The surface we are going to look at belongs to a DUF2513 domain-containing protein from Pseudomonadota. It was mostly helical, with one part drawn from near the start of the chain and another from much further along, and an antibody Fv lay across both.

Here is the target: MKRNMDLVRSILLELEGRTPNLTKNDDFGYNLEEVATELATDKNTLTHHLTLMFEAGLIDGWALRGLAHPPGKALRLDSDYVFHVVPRHLTWEGHEFLDSVRDAEIWMYTKSTAVSVGSFGFDTLKDLAKGFIKTKIKNHTGIEL

And here is the starting antibody: VH: QVQLQESGPGLVKPSETLSLTCTVSGFSVKYFDLHWVRQAPGKGLEWLGVILVGGSPSYNTPFTSRLTISVDTSKNQFSLKLSSVTAADTAVYYCAREGDGDDMHWGQGTLVTVSS VL: EIVLTQSPDFQSVTPKEKVTITCRASQSSLLNLHWYQQKPDQSPKLLIKHASELVSGIPSRFSGSGSGTDFTLTINSLEAEDAATYYCQQIRFSPWTFGQGTKLEIK

The predicted pose of the binder on its target:
Amino acid sequence: MKRNMDLVRSILLELEGRTPNLTKNDDFGYNLEEVATELATDKNTLTHHLTLMFEAGLIDGWALRGLAHPPGKALRLDSDYVFHVVPRHLTWEGHEFLDSVRDAEIWMYTKSTAVSVGSFGFDTLKDLAKGFIKTKIKNHTGIEL
Amino acid sequence: QVQLQESGPGLVKPSETLSLTCTVSGFSVKYFDLHWVRQAPGKGLEWLGVILVGGSPSYNTPFTSRLTISVDTSKNQFSLKLSSVTAADTAVYYCAREGDGDDMHWGQGTLVTVSS
Amino acid sequence: EIVLTQSPDFQSVTPKEKVTITCRASQSSLLNLHWYQQKPDQSPKLLIKHASELVSGIPSRFSGSGSGTDFTLTINSLEAEDAATYYCQQIRFSPWTFGQGTKLEIK
């Protein structure tokens, strides 16, 4: 399943606008079915992107306890292995990334450049966004950062 | 299935505000980047602007002071307002949705004439 | 702002011939270029995205090539229904811009 960078940005926006349940046992974190519905995506696609975002350090949370990795092992449902992340919040890095690409002009440039060069790493996207912000500041004010 | 339809007054007086609504079906406006493009009679296409998922807009430079694009998720519509119009704003106005993989779906277009 | 210049502005062509339309960008657009077809009184129709990617449902006689500043739309074995105006569009930088158009007519 290919990374969908617009979906990553939309997930960050959606989770930023929600309050996770940190106190109820039967409903920890975000309601992922509601999130999938709001984003018009299926649970498998959402879970895949949440896993990538967790690995990249943009969100933090848990694996499900019975589905957590014992040392050196993956847990499976229905098949050999299942990976499941329960996000609880955006990390500081997740907020910084979102802030870098919140602006439409910045995101449009960052995404289109990444598509053309075939590089979708979050560090690359952040660097492209920061570079474009510096260029805008220089062109607007004459101040070089 | 994916359909977009522009609506609004076909005649607008100079100095007034041109206001158009794009009504959509087959998708929700909340989850897609939404564009306006226009075409003066006998001329080429001119991109006006976009509103991204999350509500951040970007407008073409000549329009930054006059153009507002907005989304109404409860009505599944998005709109364009262009203030202080002149005869140069006479055009066919298209709404469009940017889809997955940068596919574009266009409305049928609506002619707006700016005339006394 | 990236200016896109198409060539030719107009061409009268014979059915079954190969047609080539060029688009030159004032700054590199990498692969961020689309091609549209517009028939009279119709909205634009996306043919090619990202310079060379044929859109689903578009006949295989259409193809795109190029990168950076020089791009080409090719119609192999022109059909009568291909009479239209063709536009290139760059999507690398805001504002998105279109070429001035190339009108094809059938002899």

Every structure and outcome here was predicted by computer, and none was measured at the bench. I will mark the antibody's heavy and light chains H: and L: and leave target residues bare, numbering each chain sequentially. Each mutant was built on the best design so far, the template, and compared with it.

We began with H:Y31->L in the first heavy-chain loop, where tyrosine hydrogen-bonded to E38 and rested against E38 and L39. With this replacement, binding was expected to fall far below the template's. The mutant could not be placed reliably on the target. Leucine presumably lacked the broad ring and polar group that this patch favored.

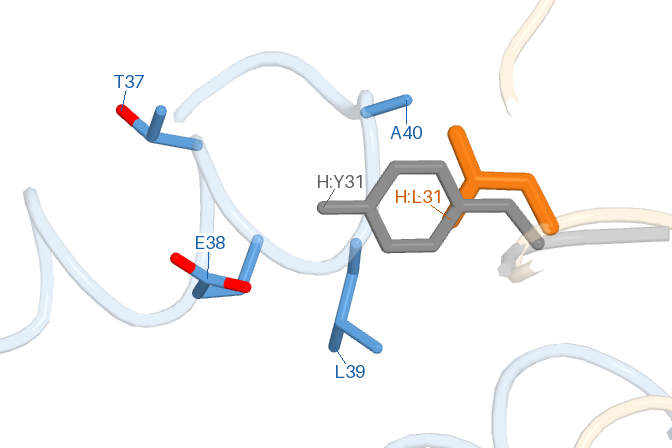
H:Y31->L is laid onto the template's pose beside E38 and L39, with the old side chain gray, the new one orange and target residues blue. These views use one predicted model apiece and draw its polar contacts as dashes; the text counts only contacts that most of the models share.

H:P57->T changed a proline in the second heavy-chain loop that only grazed A104. Think of this one as a large upgrade to predicted binding, and it became the template. Threonine made no more of A104 than proline had, but elsewhere H:D33 gained a salt bridge to K111. The local contacts did not explain the gain; perhaps removing proline let the loop settle differently.

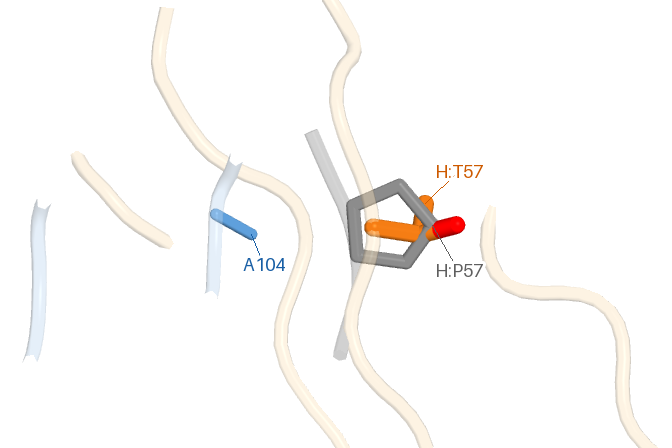
H:P57->T is shown next to A104.

In the first light-chain loop, L:N32->V replaced an asparagine that lay against S112 and hydrogen-bonded to its backbone and to S116. With valine in place, the antibody was predicted to underperform the template badly. No dependable pose emerged, plausibly because valine's side chain could make neither bond.

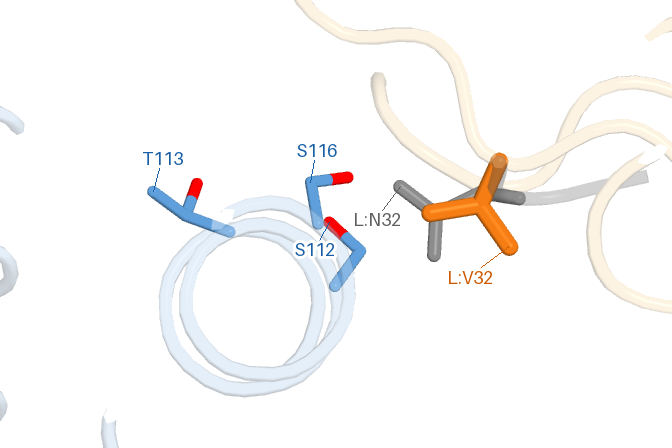
L:N32->V is shown with S112, T113 and S116.

H:S56->K took us back to the second heavy-chain loop, where serine nestled against D103 and A104 and hydrogen-bonded to the A104 backbone. Once lysine was introduced, binding was expected to drop steeply relative to the template. The docking became uncertain, and a likely reason was that a long side chain could not reproduce so close an approach.

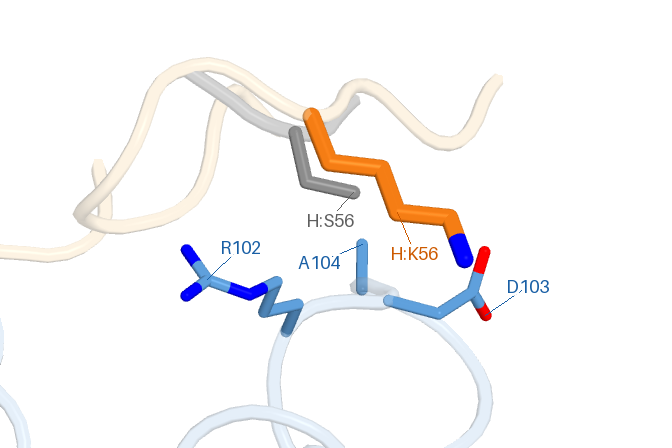
H:S56->K is overlaid on the template's pose near R102, D103 and A104.

Then came a pair, L:L31->I + L:W96->R. The leucine touched S116 and bonded to it through its own backbone, while the tryptophan, in the third light-chain loop, leaned on M108. Read the pair as a major downgrade in modelled binding. There was no trustworthy pose to inspect. Putting a charge beside methionine was a reasonable suspect, but this mutant could not separate the two replacements.

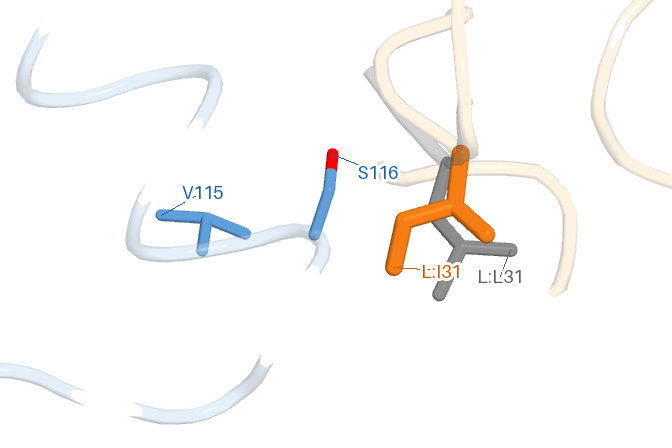
L:L31->I is shown beside V115 and S116.

H:D100->H + L:S29->V changed two residues with only glancing contacts: the aspartate, in the third heavy-chain loop, brushed N4, and the serine brushed S116. With both in place, the antibody was predicted to outperform the template, and both were carried forward. Histidine lay against N4, D6 and L7, its backbone bonding to N4. Valine still hardly reached S116, though L:L30 now met T113. Trading an acid for a ring near acidic D6 made chemical sense, but neither replacement could take the credit alone.

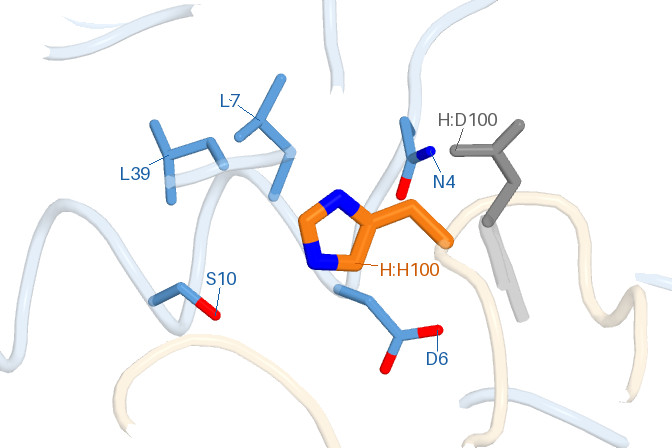
H:D100->H is shown among N4, D6, L7, S10 and L39.

H:Y31->W revisited the tyrosine, which in this template hydrogen-bonded to E14 and touched E14, E38 and L39. With tryptophan there, binding was expected to increase, and this mutant became the template. The larger ring spanned S10, E14, V35, E38 and L39 and hydrogen-bonded to E38, while H:H100 gained bonds to N4, D6 and L7. Tryptophan probably filled the space between these helices more fully while still offering a hydrogen-bond donor, which leucine had lacked.

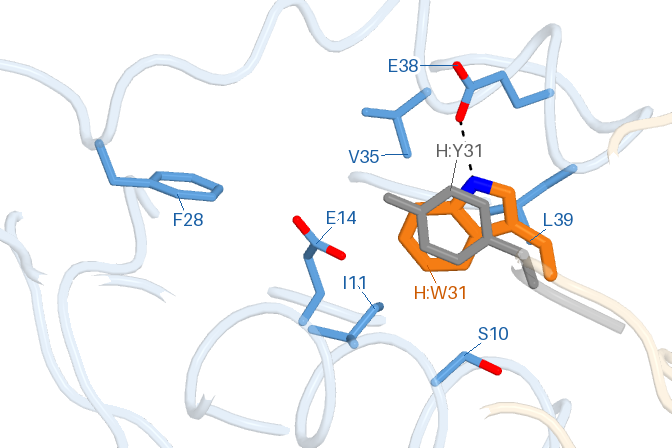
H:Y31->W is shown with target residues including S10, E14, V35, E38 and L39.

In H:F32->I + H:H100->Y, the phenylalanine had rested on L39, and the histidine had contacted and bonded to N4, D6 and L7. Count this as a large predicted downgrade from the template. Isoleucine found no lasting contact. Tyrosine stayed against the same three residues and reached the L39 backbone, but of histidine's bonds it kept only a backbone link to N4. H:S28 also let go of E38, and H:W31 of V35, suggesting that both loops had been disturbed.

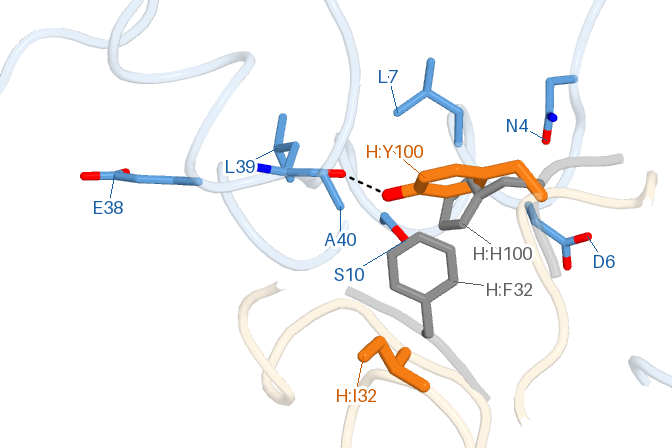
H:F32->I + H:H100->Y is shown near N4, D6, L7, E38 and L39.

H:S56->T added a single methyl group to the serine that sat against D103 and bonded to the A104 backbone. With threonine in place, predicted binding fell far short of the template's, and no reliable pose was found. Since the hydroxyl was still available, the likely problem was room for the branch.

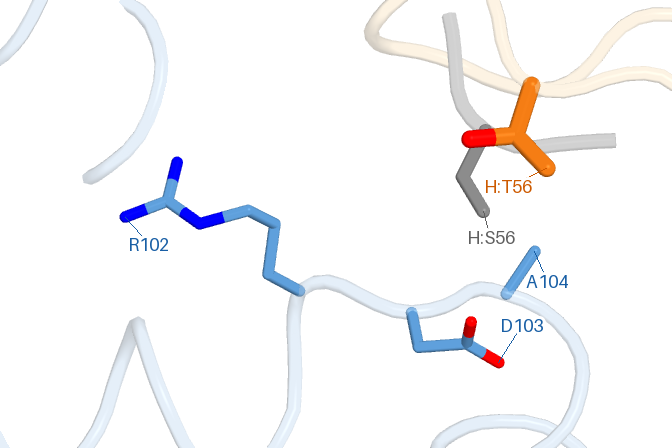
H:S56->T is shown beside R102, D103 and A104.

H:H100->Y, now alone, again replaced the histidine bonded to N4, D6 and L7. In this mutant, binding was expected to decrease sharply from the template's. Tyrosine touched all three but hydrogen-bonded only to the L39 backbone. The bridge from H:D33 to K111 disappeared, and H:D102 took up K111 while coming close to the like charge of D6. A ring alone was apparently insufficient; histidine's smaller size and its nitrogens seemed to suit this spot.

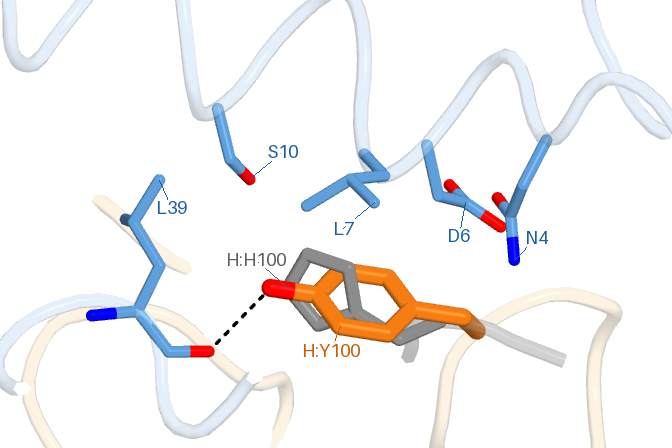
H:H100->Y is shown with N4, D6, L7, S10 and L39.

H:V50->W enlarged a valine in the second heavy-chain loop that sat against M108. Think of it as a severe downgrade in computed binding. Tryptophan reached both M108 and A104, but framework residue H:W47 lost M108, H:D33 lost its salt bridge, and H:H100 lost a bond to N4. The extra bulk probably crowded a site that was already filled.

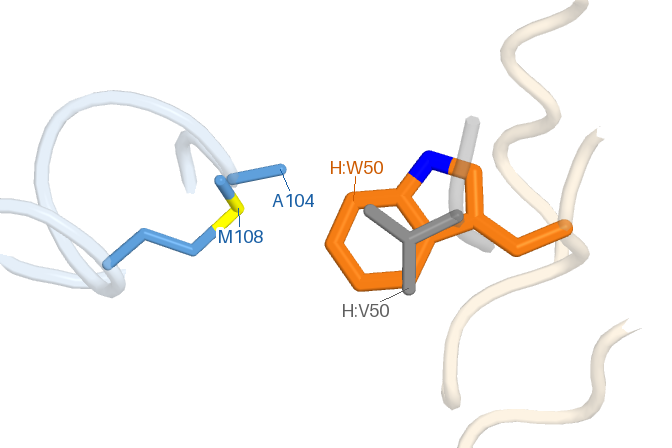
H:V50->W is shown against A104 and M108.

Further along that loop came H:L52->Y + H:V53->D. Leucine had contacted R9, A104 and W107, while valine touched S10 and L13 and bonded to R9 through its backbone. Carrying this pair, the antibody was predicted to trail the template by a wide margin. Aspartate formed a salt bridge to R9 but gave up valine's contacts, and tyrosine kept only A104. The new charge pair apparently could not repay the lost packing, though the blame could not be divided.

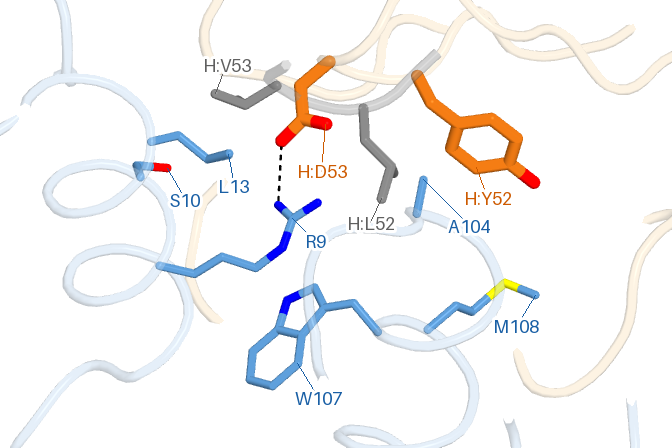
H:L52->Y + H:V53->D is shown with R9, S10, L13, A104, W107 and M108.

L:W96->R, by itself this time, replaced the tryptophan lying on M108. Once arginine stood there, binding was expected to be far weaker than the template's. Arginine held no consistent contact with the target, and H:W47 and H:V50 lost M108 as well. That suggested a hydrophobic pocket shared by both chains, which came apart when one wall turned charged.

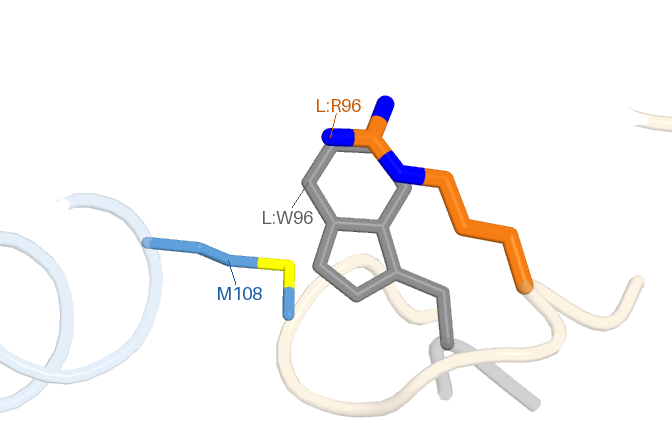
L:W96->R is shown next to M108.

H:W31->Y + L:N32->L changed the tryptophan spanning S10, E14, V35, E38 and L39, together with the asparagine bonded to S112 and S116. Take this as a steep downgrade to predicted binding. The mutant had no convincing placement on the target. Both replacements may have contributed, since tyrosine had already ranked below tryptophan, and leucine, like valine, could not supply asparagine's bonds.

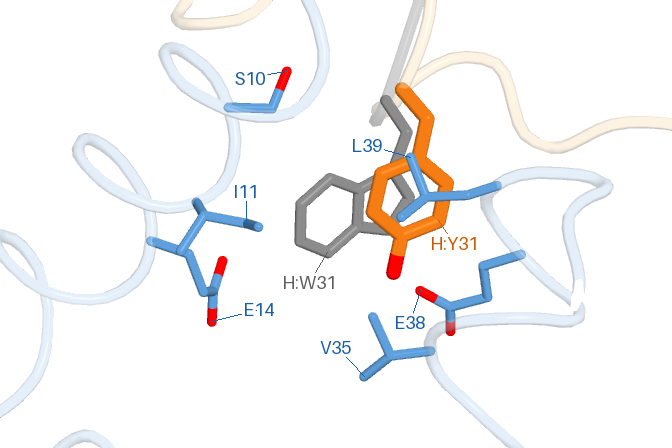
H:W31->Y is laid onto the template's pose among S10, I11, E14, V35, E38 and L39.

H:S56->L put a hydrophobic side chain in place of the serine tucked against D103 and A104. With leucine there, the antibody was predicted to perform far worse than the template. Leucine made no stable contact, the whole pose shifted, and contacts with R9, L7 and S112 were lost elsewhere. Together with lysine and threonine, it pointed to a tight site suited to a small hydrogen-bonding residue.

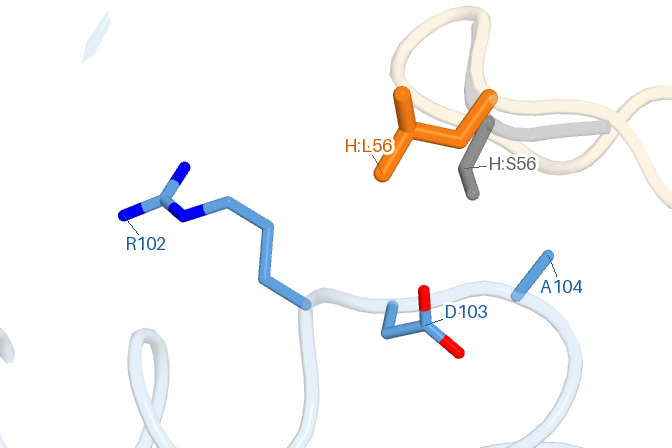
H:S56->L is shown near R102, D103 and A104.

L:N32->S shortened the asparagine that pressed on S112 and bonded to its backbone and to S116. With serine substituted, binding was expected to stay about level, and the template was kept. Serine gave up the packing against S112 but preserved both hydrogen bonds. Set beside valine and leucine, this implied that the bonds mattered more than the bulk.

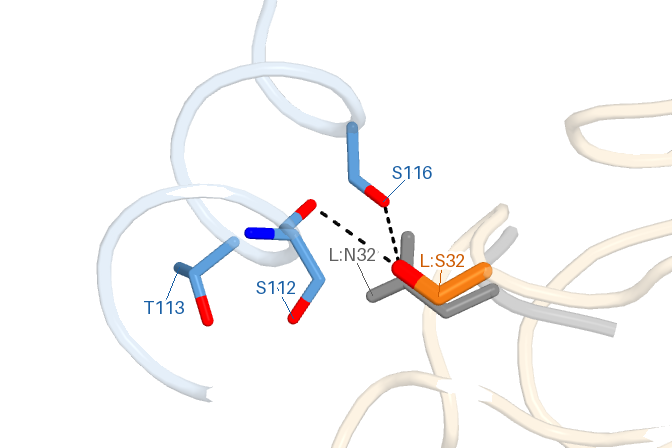
L:N32->S is shown with S112, T113 and S116.

So the best design overall carried H:Y31->W + H:P57->T + H:D100->H + L:S29->V. Its interface was modelled with confidence, and its predicted binding ranked far above that of the start.

Here is its sequence: VH: QVQLQESGPGLVKPSETLSLTCTVSGFSVKWFDLHWVRQAPGKGLEWLGVILVGGSTSYNTPFTSRLTISVDTSKNQFSLKLSSVTAADTAVYYCAREGHGDDMHWGQGTLVTVSS VL: EIVLTQSPDFQSVTPKEKVTITCRASQSVLLNLHWYQQKPDQSPKLLIKHASELVSGIPSRFSGSGSGTDFTLTINSLEAEDAATYYCQQIRFSPWTFGQGTKLEIK

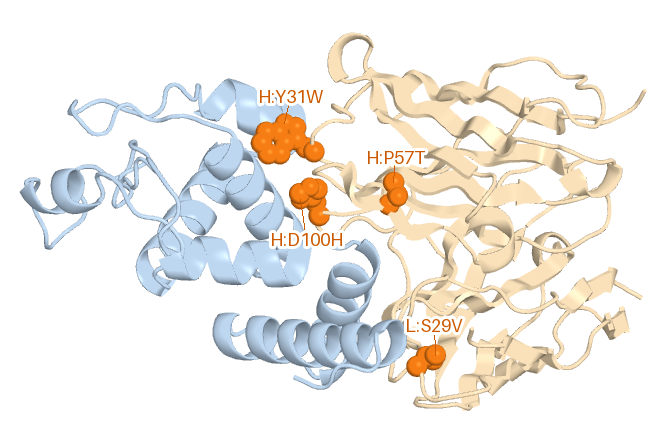
The whole final complex is shown with the target pale blue, the antibody pale orange and the side chains that differ from the start as orange spheres.

What, then, did this target want? The predictions favored a large aromatic hydrogen-bond donor at H:31, best of those tried being tryptophan, lying among S10, E14, V35, E38 and L39. They preferred histidine to tyrosine at H:100, against N4, D6 and L7, and threonine to proline at H:57, although that position hardly met the target. They also favored a snug hydrophobic enclosure for M108, built from H:W47, H:V50 and L:W96, with aliphatic packing from H:L52 and H:V53 nearby.

Two positions called for compact polar side chains: serine at H:56, facing the A104 backbone, and asparagine or serine at L:32, facing S112 and S116. The things to avoid, by these predictions, were anything larger than serine at H:56, a nonpolar residue at L:32, extra bulk or charge around M108, and giving up established packing for a single salt bridge.